Engineer: What is the target?

Analyst: A lipoprotein from Bacteroidota, possibly just one domain of it. The site is a mostly helical surface, rich in charged side chains, with a few hydrophobic and aromatic ones among them.

Engineer: Here is the target sequence: MKISRLFYLFVVMLGCSNPKAELTEANKIHLENAVIFEVLESKLDSLQKIRTNETQNRNLQNLRQELEKLEEYMVEVPGFDHEHRHEGHNHNHETPIKYTDDQILAIQKEVKSELLKIKIRIENFK

And here is the starting design, an 87-residue minibinder: SDDEEDEMMEEEEEMLEELLEELEAMRESGEVTDPEIRAIIKQLHNQVLVQLIRLRLRRLRFRQRRRDRRRQRRRRRRRRRRRRRRR

Folding the sequences together gives this model.
Amino acid sequence: MKISRLFYLFVVMLGCSNPKAELTEANKIHLENAVIFEVLESKLDSLQKIRTNETQNRNLQNLRQELEKLEEYMVEVPGFDHEHRHEGHNHNHETPIKYTDDQILAIQKEVKSELLKIKIRIENFK
Amino acid sequence: SDDEEDEMMEEEEEMLEELLEELEAMRESGEVTDPEIRAIIKQLHNQVLVQLIRLRLRRLRFRQRRRDRRRQRRRRRRRRRRRRRRR
């Protein structure tokens, strides 16, 4: 089966001769996830300042714990300098997670899916 | 029971971690050369990783619910004692 010409034209139409289309998409999603995560943390902080009910505080803490767990999977995409830590300790030979390009993309998509579910719970928080 | 459910999820997590290692070994080994079969192994490898992430979140939520239930039982016992003593 030869669908390669349509795929090739699609890659060319993106206007960049990037040979790693999966990593480029993964980086886009990673940056989106970072923005969503920061917004959700800010919303949790605001809600915690105005909540006095013990049950509400516990539910907010549970949501925060879920965000912190997801953050473990917000992996950096090789070849894109998007980290905001400013520590610059990338010269050591112990690489972080040893994921293939397709796995990095799959992880970013799953993290986004879970972040959006948590976002709904935070926006509907009572 | 809560302890039995927690043990079952822990066993599932260990199984998924072992399966992930085996799928990685298959991708690296060069023994599988058929492109269609290699694509299936790649797909399974990604799916197992996604399921592991989901399971780890599910385990976190399970522990949260168990802790919350224990807190509610303690609060109910304290209210019963206060009502009996009137102060």
């Amino acid at each position: 089966m030869k669908i390669s010409r349509l795929f090739y034209l699609f890659v060319v139409m993106l206007g960049c001769s990037n040979p790693k289309a999966e990593l480029t998409e993964a980086n886009k999603i990673h940056l989106e996830n970072a923005v969503i995560f920061e917004v959700l943390e800010s919303k949790l902080d605001s809600l915690q300042k105005i909540r006095t009910n013990e049950t509400q505080n516990r539910n907010l803490q549970n949501l925060r714990q879920e965000l912190e767990k997801l953050e473990e999977y917000m992996v950096e995409v090789p070849g894109f300098d998007h980290e905001h830590r400013h520590e610059g300790h990338n010269h050591n030979h112990e690489t972080p997670i040893k994921y293939t390009d397709d796995q990095i993309l799959a992880i970013q998509k799953e993290v986004k899916s879970e972040l959006l579910k948590i976002k709904i719970r935070i926006e509907n928080f009572k | 029971s809560d302890d039995e459910e927690d043990e079952m999820m822990e066993e599932e997590e260990e199984m998924l971690e072992e399966l992930l290692e085996e799928l990685e070994a298959m991708r690296e080994s060069g023994e599988v050369t058929d492109p269609e079969i290699r694509a299936i192994i790649k797909q399974l490898h990604n799916q197992v990783l996604v399921q592991l992430i989901r399971l780890r979140l599910r385990r976190l939520r399970f522990r949260q619910r168990r802790r919350d239930r224990r807190r509610q039982r303690r609060r109910r016992r304290r209210r019963r004692r206060r009502r009996r003593r009137r102060r």

Analyst: The structures are all computed, so every effect on binding is a prediction rather than a measurement. Each trial is compared with the parent, the best design up to that point.

Engineer: Suppose L49Q is introduced into the binder. What happens to its binding?

Analyst: It would probably weaken sharply. L49, on the binder's second helix, packs against the target's Y99, Q103 and I107. With glutamine, no reliable bound arrangement emerges. A polar amide presumably suits this partly hydrophobic patch poorly.

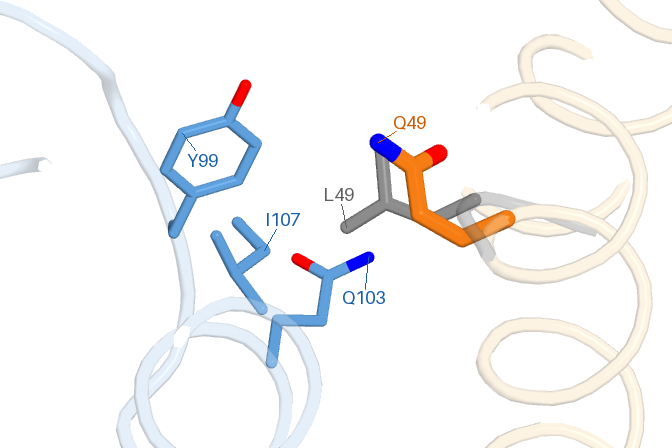
L49Q is overlaid on the parent's pose near target Y99, Q103 and I107, with the old side chain gray, the new one orange and target residues blue. These views use one predicted model apiece and draw its polar contacts as dashes; some don't hold up in repeat predictions, and the text doesn't count them.

Engineer: Give a verdict on R61G: tighter, looser or the same?

Analyst: Much looser, by prediction. Binder R61, also on the second helix, forms salt bridges with target E66 and E114, despite lying near the positive R121. The variant has no convincing placement. Glycine forfeits both bridges and may also destabilize the helix.

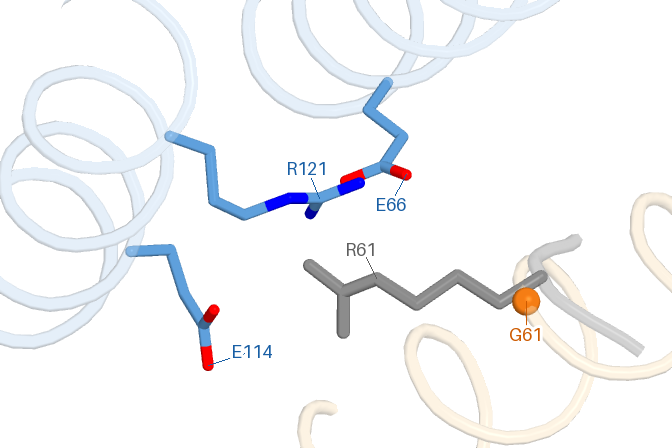
R61G is overlaid on the parent's pose beside target E66, E114 and R121.

Engineer: Does the R54G variant lose affinity for the target?

Analyst: Yes, the predicted loss is large. R54, two turns earlier on that helix, lies against target E110 and forms a salt bridge with it. Without it, the binder's position becomes uncertain. Lost charge pairing, lost packing and a floppier backbone could all contribute.

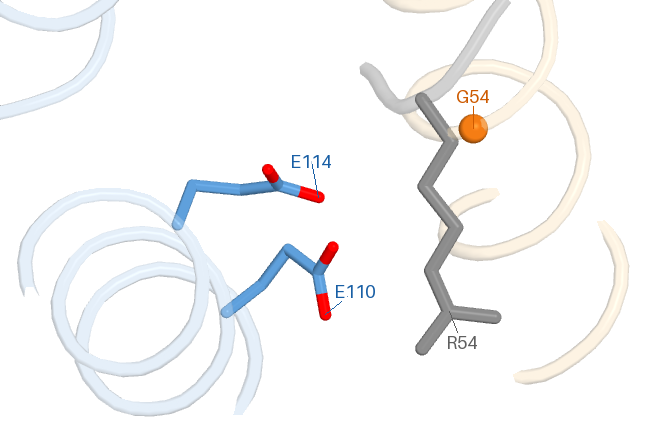
R54G is overlaid on the parent's pose near target E110 and E114.

Engineer: Does R61W do anything to binding at all?

Analyst: Yes, it is expected to weaken it greatly, again with no dependable bound structure. Tryptophan offers plenty of bulk but cannot form salt bridges with target E66 and E114. Taken with the glycine result, that suggests position 61 needs arginine's charge and reach.

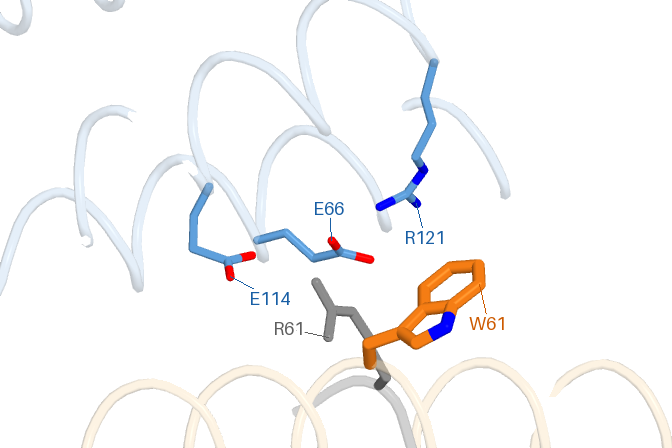
R61W is shown with target E66, E114 and R121.

Engineer: True or false: with R56Q/Q64L/Q72E, the binder no longer binds as well as the parent.

Analyst: False; it is predicted to bind about as well. All three sit on the second helix. Q56 keeps the hydrogen bond to target Y73 and adds packing there. L64 loses glutamine's hydrogen bonds to target Q65 and the N62 backbone, but rests against both residues. Position 72 only grazes target R58 either way. Elsewhere, binder K42 gains a salt bridge to target D102, and binder I53 reaches target I107. Gains and losses may cancel, and the parent stays.

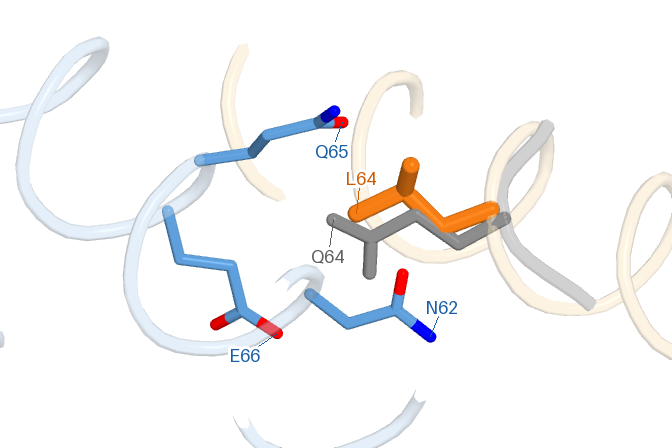
Q64L is shown with target N62, Q65 and E66.

Engineer: What would happen to binding with E24N?

Analyst: It would likely improve. Position 24, on the binder's first helix, makes no lasting target contact with either side chain, so the contacts don't explain the gain. Removing a negative charge facing an acidic target is one possibility. E24N is carried forward.

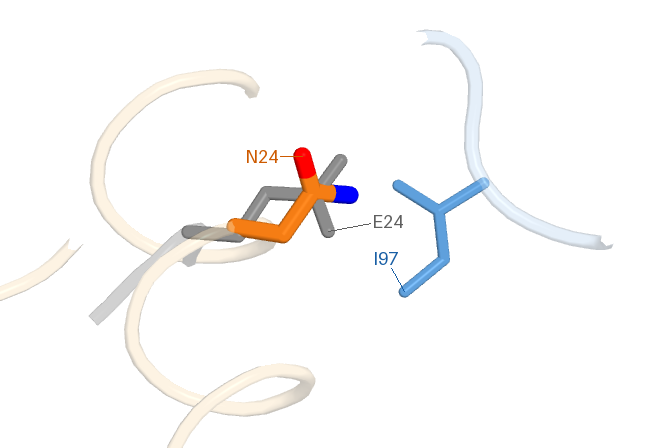
E24N is shown with target I97.

Engineer: Tighter, looser or the same with N46L?

Analyst: About the same, as modelled. Binder N46, on the second helix, hydrogen-bonds to target D102 and packs against D102, Q103 and A106. Leucine keeps only the packing on D102 and Q103. Binder K42 gains a salt bridge to D102, while binder L49 loses touch with target Y99. The hydrogen bond looks dispensable, but the edit is not kept.

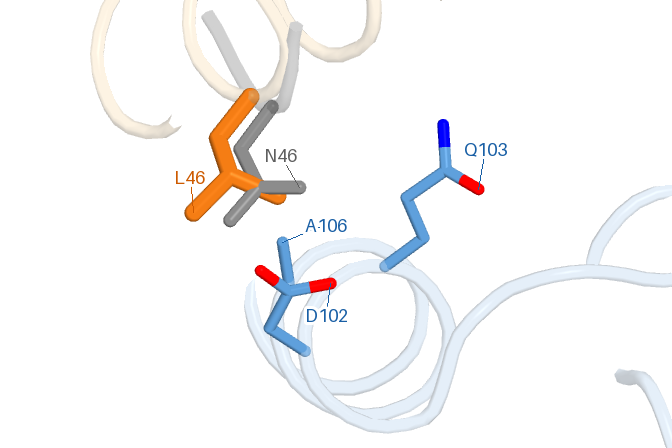
N46L is shown with target D102, Q103 and A106.

Engineer: Does L57K cost the binder affinity?

Analyst: Yes, a great deal in the prediction. Binder L57 sits mid-interface against target K69, L70 and E114, and the lysine variant finds no clear docking position. Although glutamates are nearby, a charge probably fits badly against L70 and may be repelled by K69.

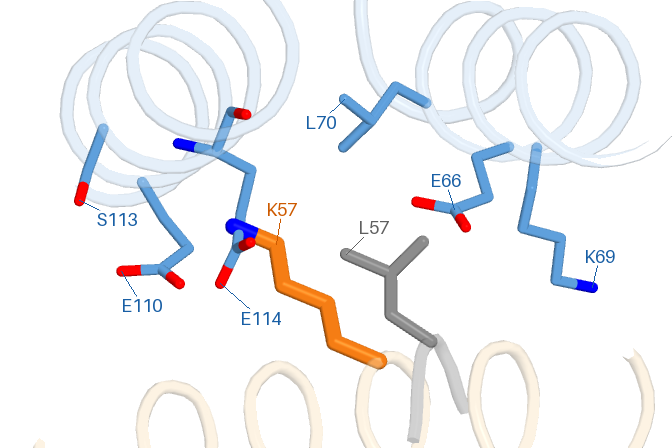
L57K is overlaid on the parent's pose among target E66, K69, L70, E110, S113 and E114.

Engineer: Does R67N have any effect on binding?

Analyst: Not really; it is predicted to be neutral. In this parent, R67, farther along the second helix, hydrogen-bonds to target N62. The shorter asparagine holds no stable contact, so that bond seems to contribute little. The parent is unchanged.

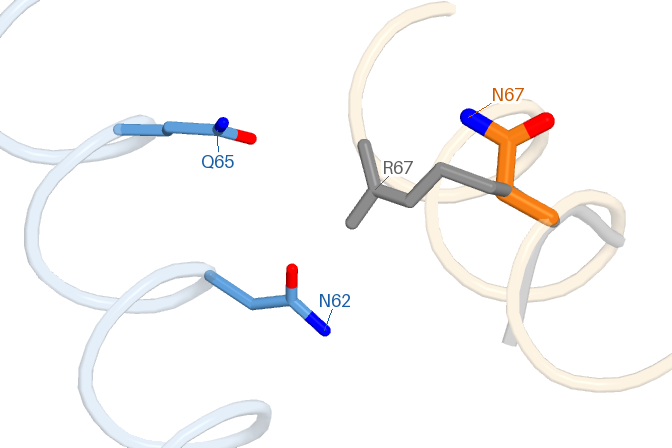
R67N is shown with target N62 and Q65.

Engineer: True or false: R27L/K42Q/R61H binds less well than the parent.

Analyst: True, far less well by prediction, with no trustworthy bound arrangement. In the parent, R27 on the first helix pairs with target D102, K42 pairs with target E22 and packs on D102, and R61 bridges target E66 and E114. Three positive charges go at once. The earlier edits at 61 suggest that change could suffice, but the blame cannot be divided.

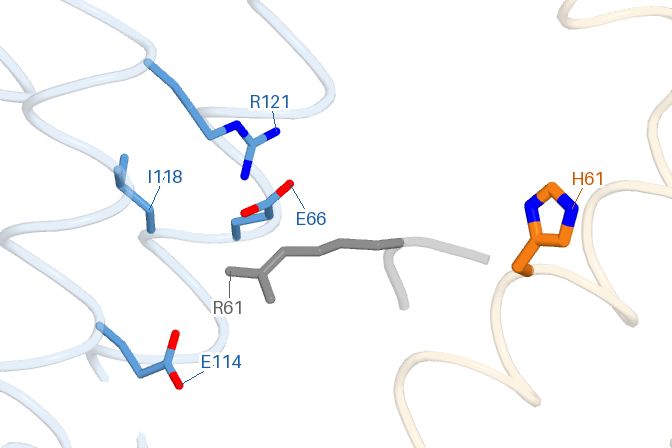
R61H is overlaid on the parent's pose near target E66, E114, I118 and R121.

Engineer: Suppose the binder receives L20F. What follows?

Analyst: Binding would likely improve. L20, on the first helix, only brushes target Q103, whereas phenylalanine packs against it. The larger ring plausibly fills space that leucine leaves open. L20F joins E24N in the parent.

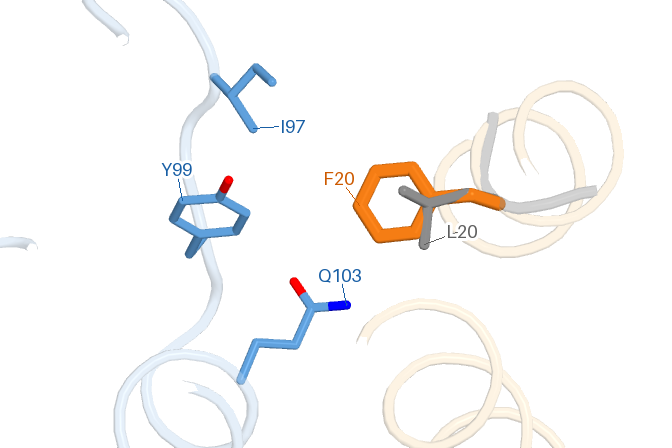
L20F is shown with target I97, Y99 and Q103.

Engineer: What is the verdict on I53A?

Analyst: Much looser, according to the prediction. Binder I53, central on the second helix, packs against target Y73 and E110; alanine reaches only Y73. Binder V50 picks up target A106, while the salt bridge from binder K42 to target E22 disappears. The small methyl group probably leaves the middle of the interface underfilled.

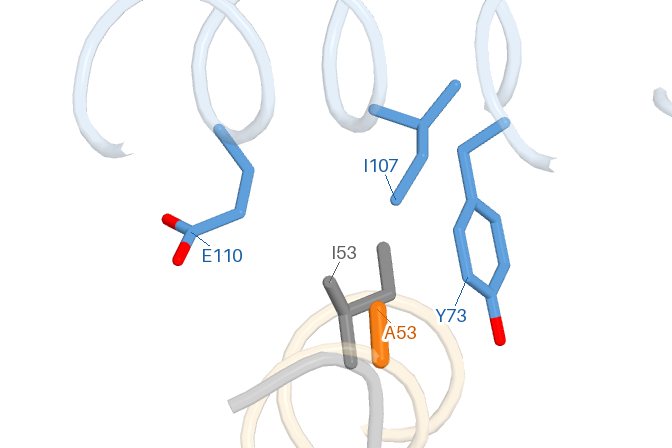
I53A is shown with target Y73, I107 and E110.

Engineer: Does R56Q on its own lose affinity?

Analyst: No, predicted affinity is preserved. The binder's hydrogen bond to target Y73 goes this time, and glutamine merely skims K69 and Y73. Neither that bond nor the charge appears essential. The parent stands.

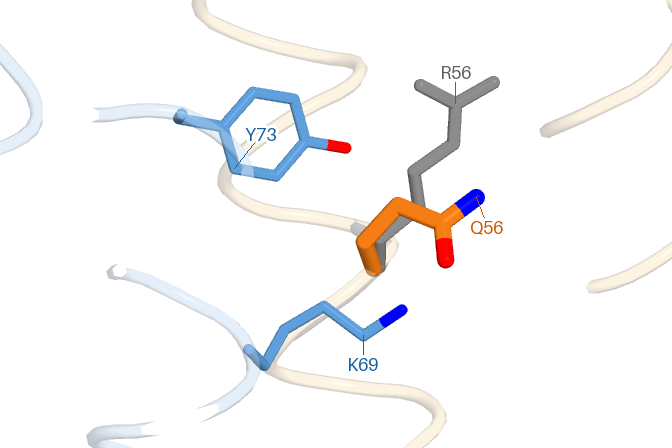
R56Q is shown with target K69 and Y73.

Engineer: Does R82G do anything to binding?

Analyst: Not really; the computed effect is neutral. Position 82 lies near the end of the binder's arginine-rich second helix, with no persistent target contact before or after. That probably explains why glycine is tolerated here, unlike at 54 and 61. It is not kept.

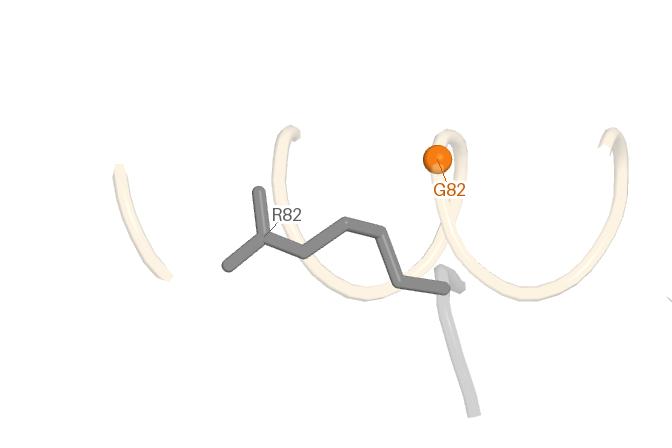
R82G is shown with no target residue close enough to draw.

Engineer: True or false: R71E leaves the binder weaker than the parent.

Analyst: False; modelled binding is about the same. Binder R71, at the interface's edge, forms a salt bridge with target E54 but also presses against the like-charged R58. Glutamate loses the bridge and hardly meets R58, and binder N46 stops packing on target D102. Losing an attraction and a repulsion together may balance out. The parent remains.

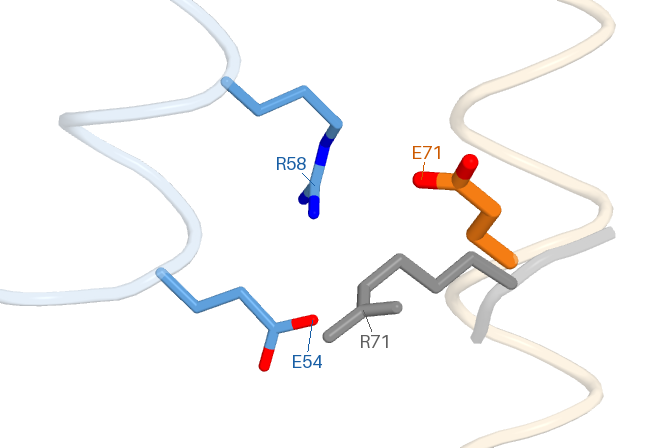
R71E is shown with target E54 and R58.

Engineer: What would H45N/N46V/R71I do to binding?

Analyst: It would likely improve it. N45 keeps histidine's hydrogen bond to target Q103, though not its packing. V46 gives up the hydrogen bond to target D102 but still packs on D102 and Q103. I71 rests against target R58 without charge repulsion, sacrificing the bridge to E54. Binder N24 now hydrogen-bonds to Q103, and binder K42 loses its bridge to target E22. No edit can be credited alone, and all three are carried forward.

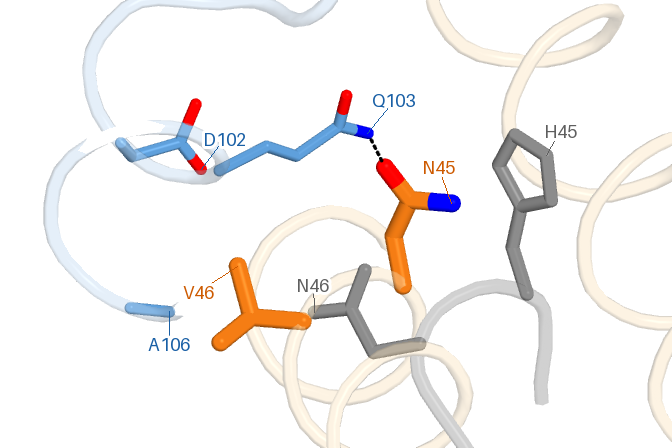
N46V and H45N are shown with target D102, Q103 and A106.

Engineer: Is I37D/R56M/L60F tighter, looser or the same?

Analyst: Much the same, by prediction. Position 37, early in the second helix, has no regular target contact either way. M56 replaces the hydrogen bond to target Y73 with packing, and F60 covers target Q65, E66 and K69 as leucine does. Binder L57 shifts from target K69 to Y73, while I53 and I71 lose their packing on target E110 and R58, respectively. The set is not adopted.

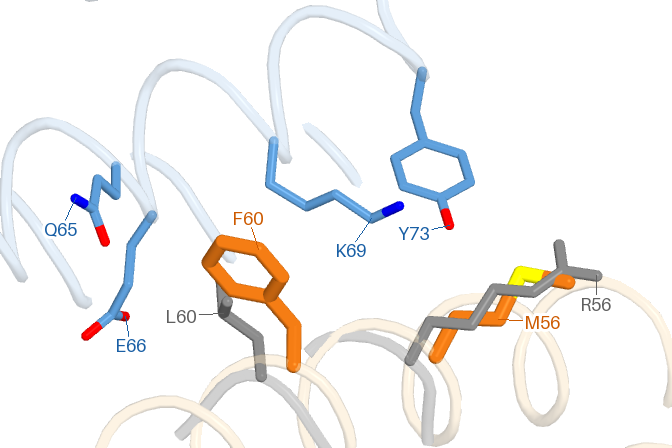
L60F and R56M are shown with target Q65, E66, K69 and Y73.

Engineer: Does the I37E variant lose affinity?

Analyst: No, affinity is expected to hold. Neither isoleucine nor glutamate engages the target consistently, which fits the lack of change. The parent is retained.

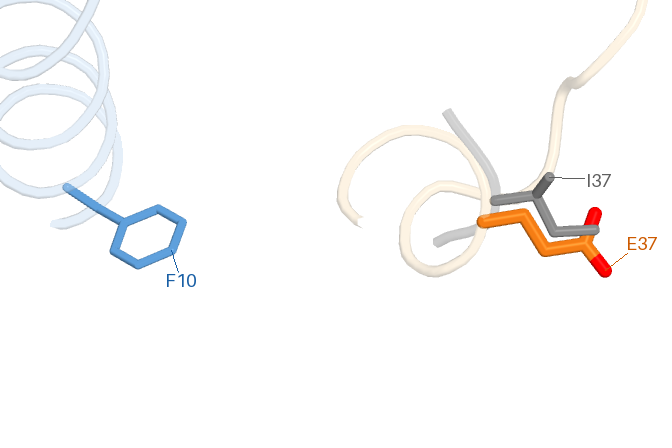
I37E is shown with target F10.

Engineer: Which design comes out best overall?

Analyst: The one carrying L20F/E24N/H45N/N46V/R71I. It is predicted to bind far better than the start, with a confidently modelled interface. Its sequence is: SDDEEDEMMEEEEEMLEELFEELNAMRESGEVTDPEIRAIIKQLNVQVLVQLIRLRLRRLRFRQRRRDRRIQRRRRRRRRRRRRRRR

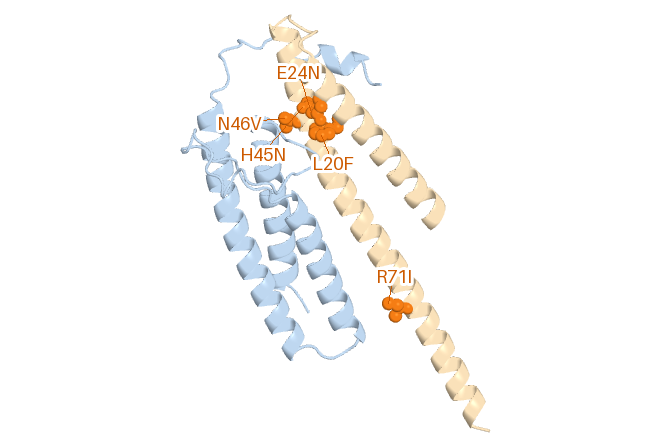
The final complex has the target in pale blue, the binder in pale orange and side chains that differ from the start as orange spheres.

Engineer: So what does this target want from a binder?

Analyst: The predictions favor a helix with substantial hydrophobic side chains at binder positions 49, 53 and 57, covering target Y99, I107, Y73 and L70. Beside them, they favor arginine at 54 for target E110 and at 61 for target E66 and E114.

Around target Q103, they favor phenylalanine at binder position 20, which also reaches target Y99 in the final design, and asparagine over glutamate at 24. Binder N45, V46 and I71 are supported only as a set, while positions 37, 56, 67 and 82 tolerate the changes tried.

They argue against putting polar or charged groups at 49 or 57, shrinking 53, or giving up the arginines at 54 and 61.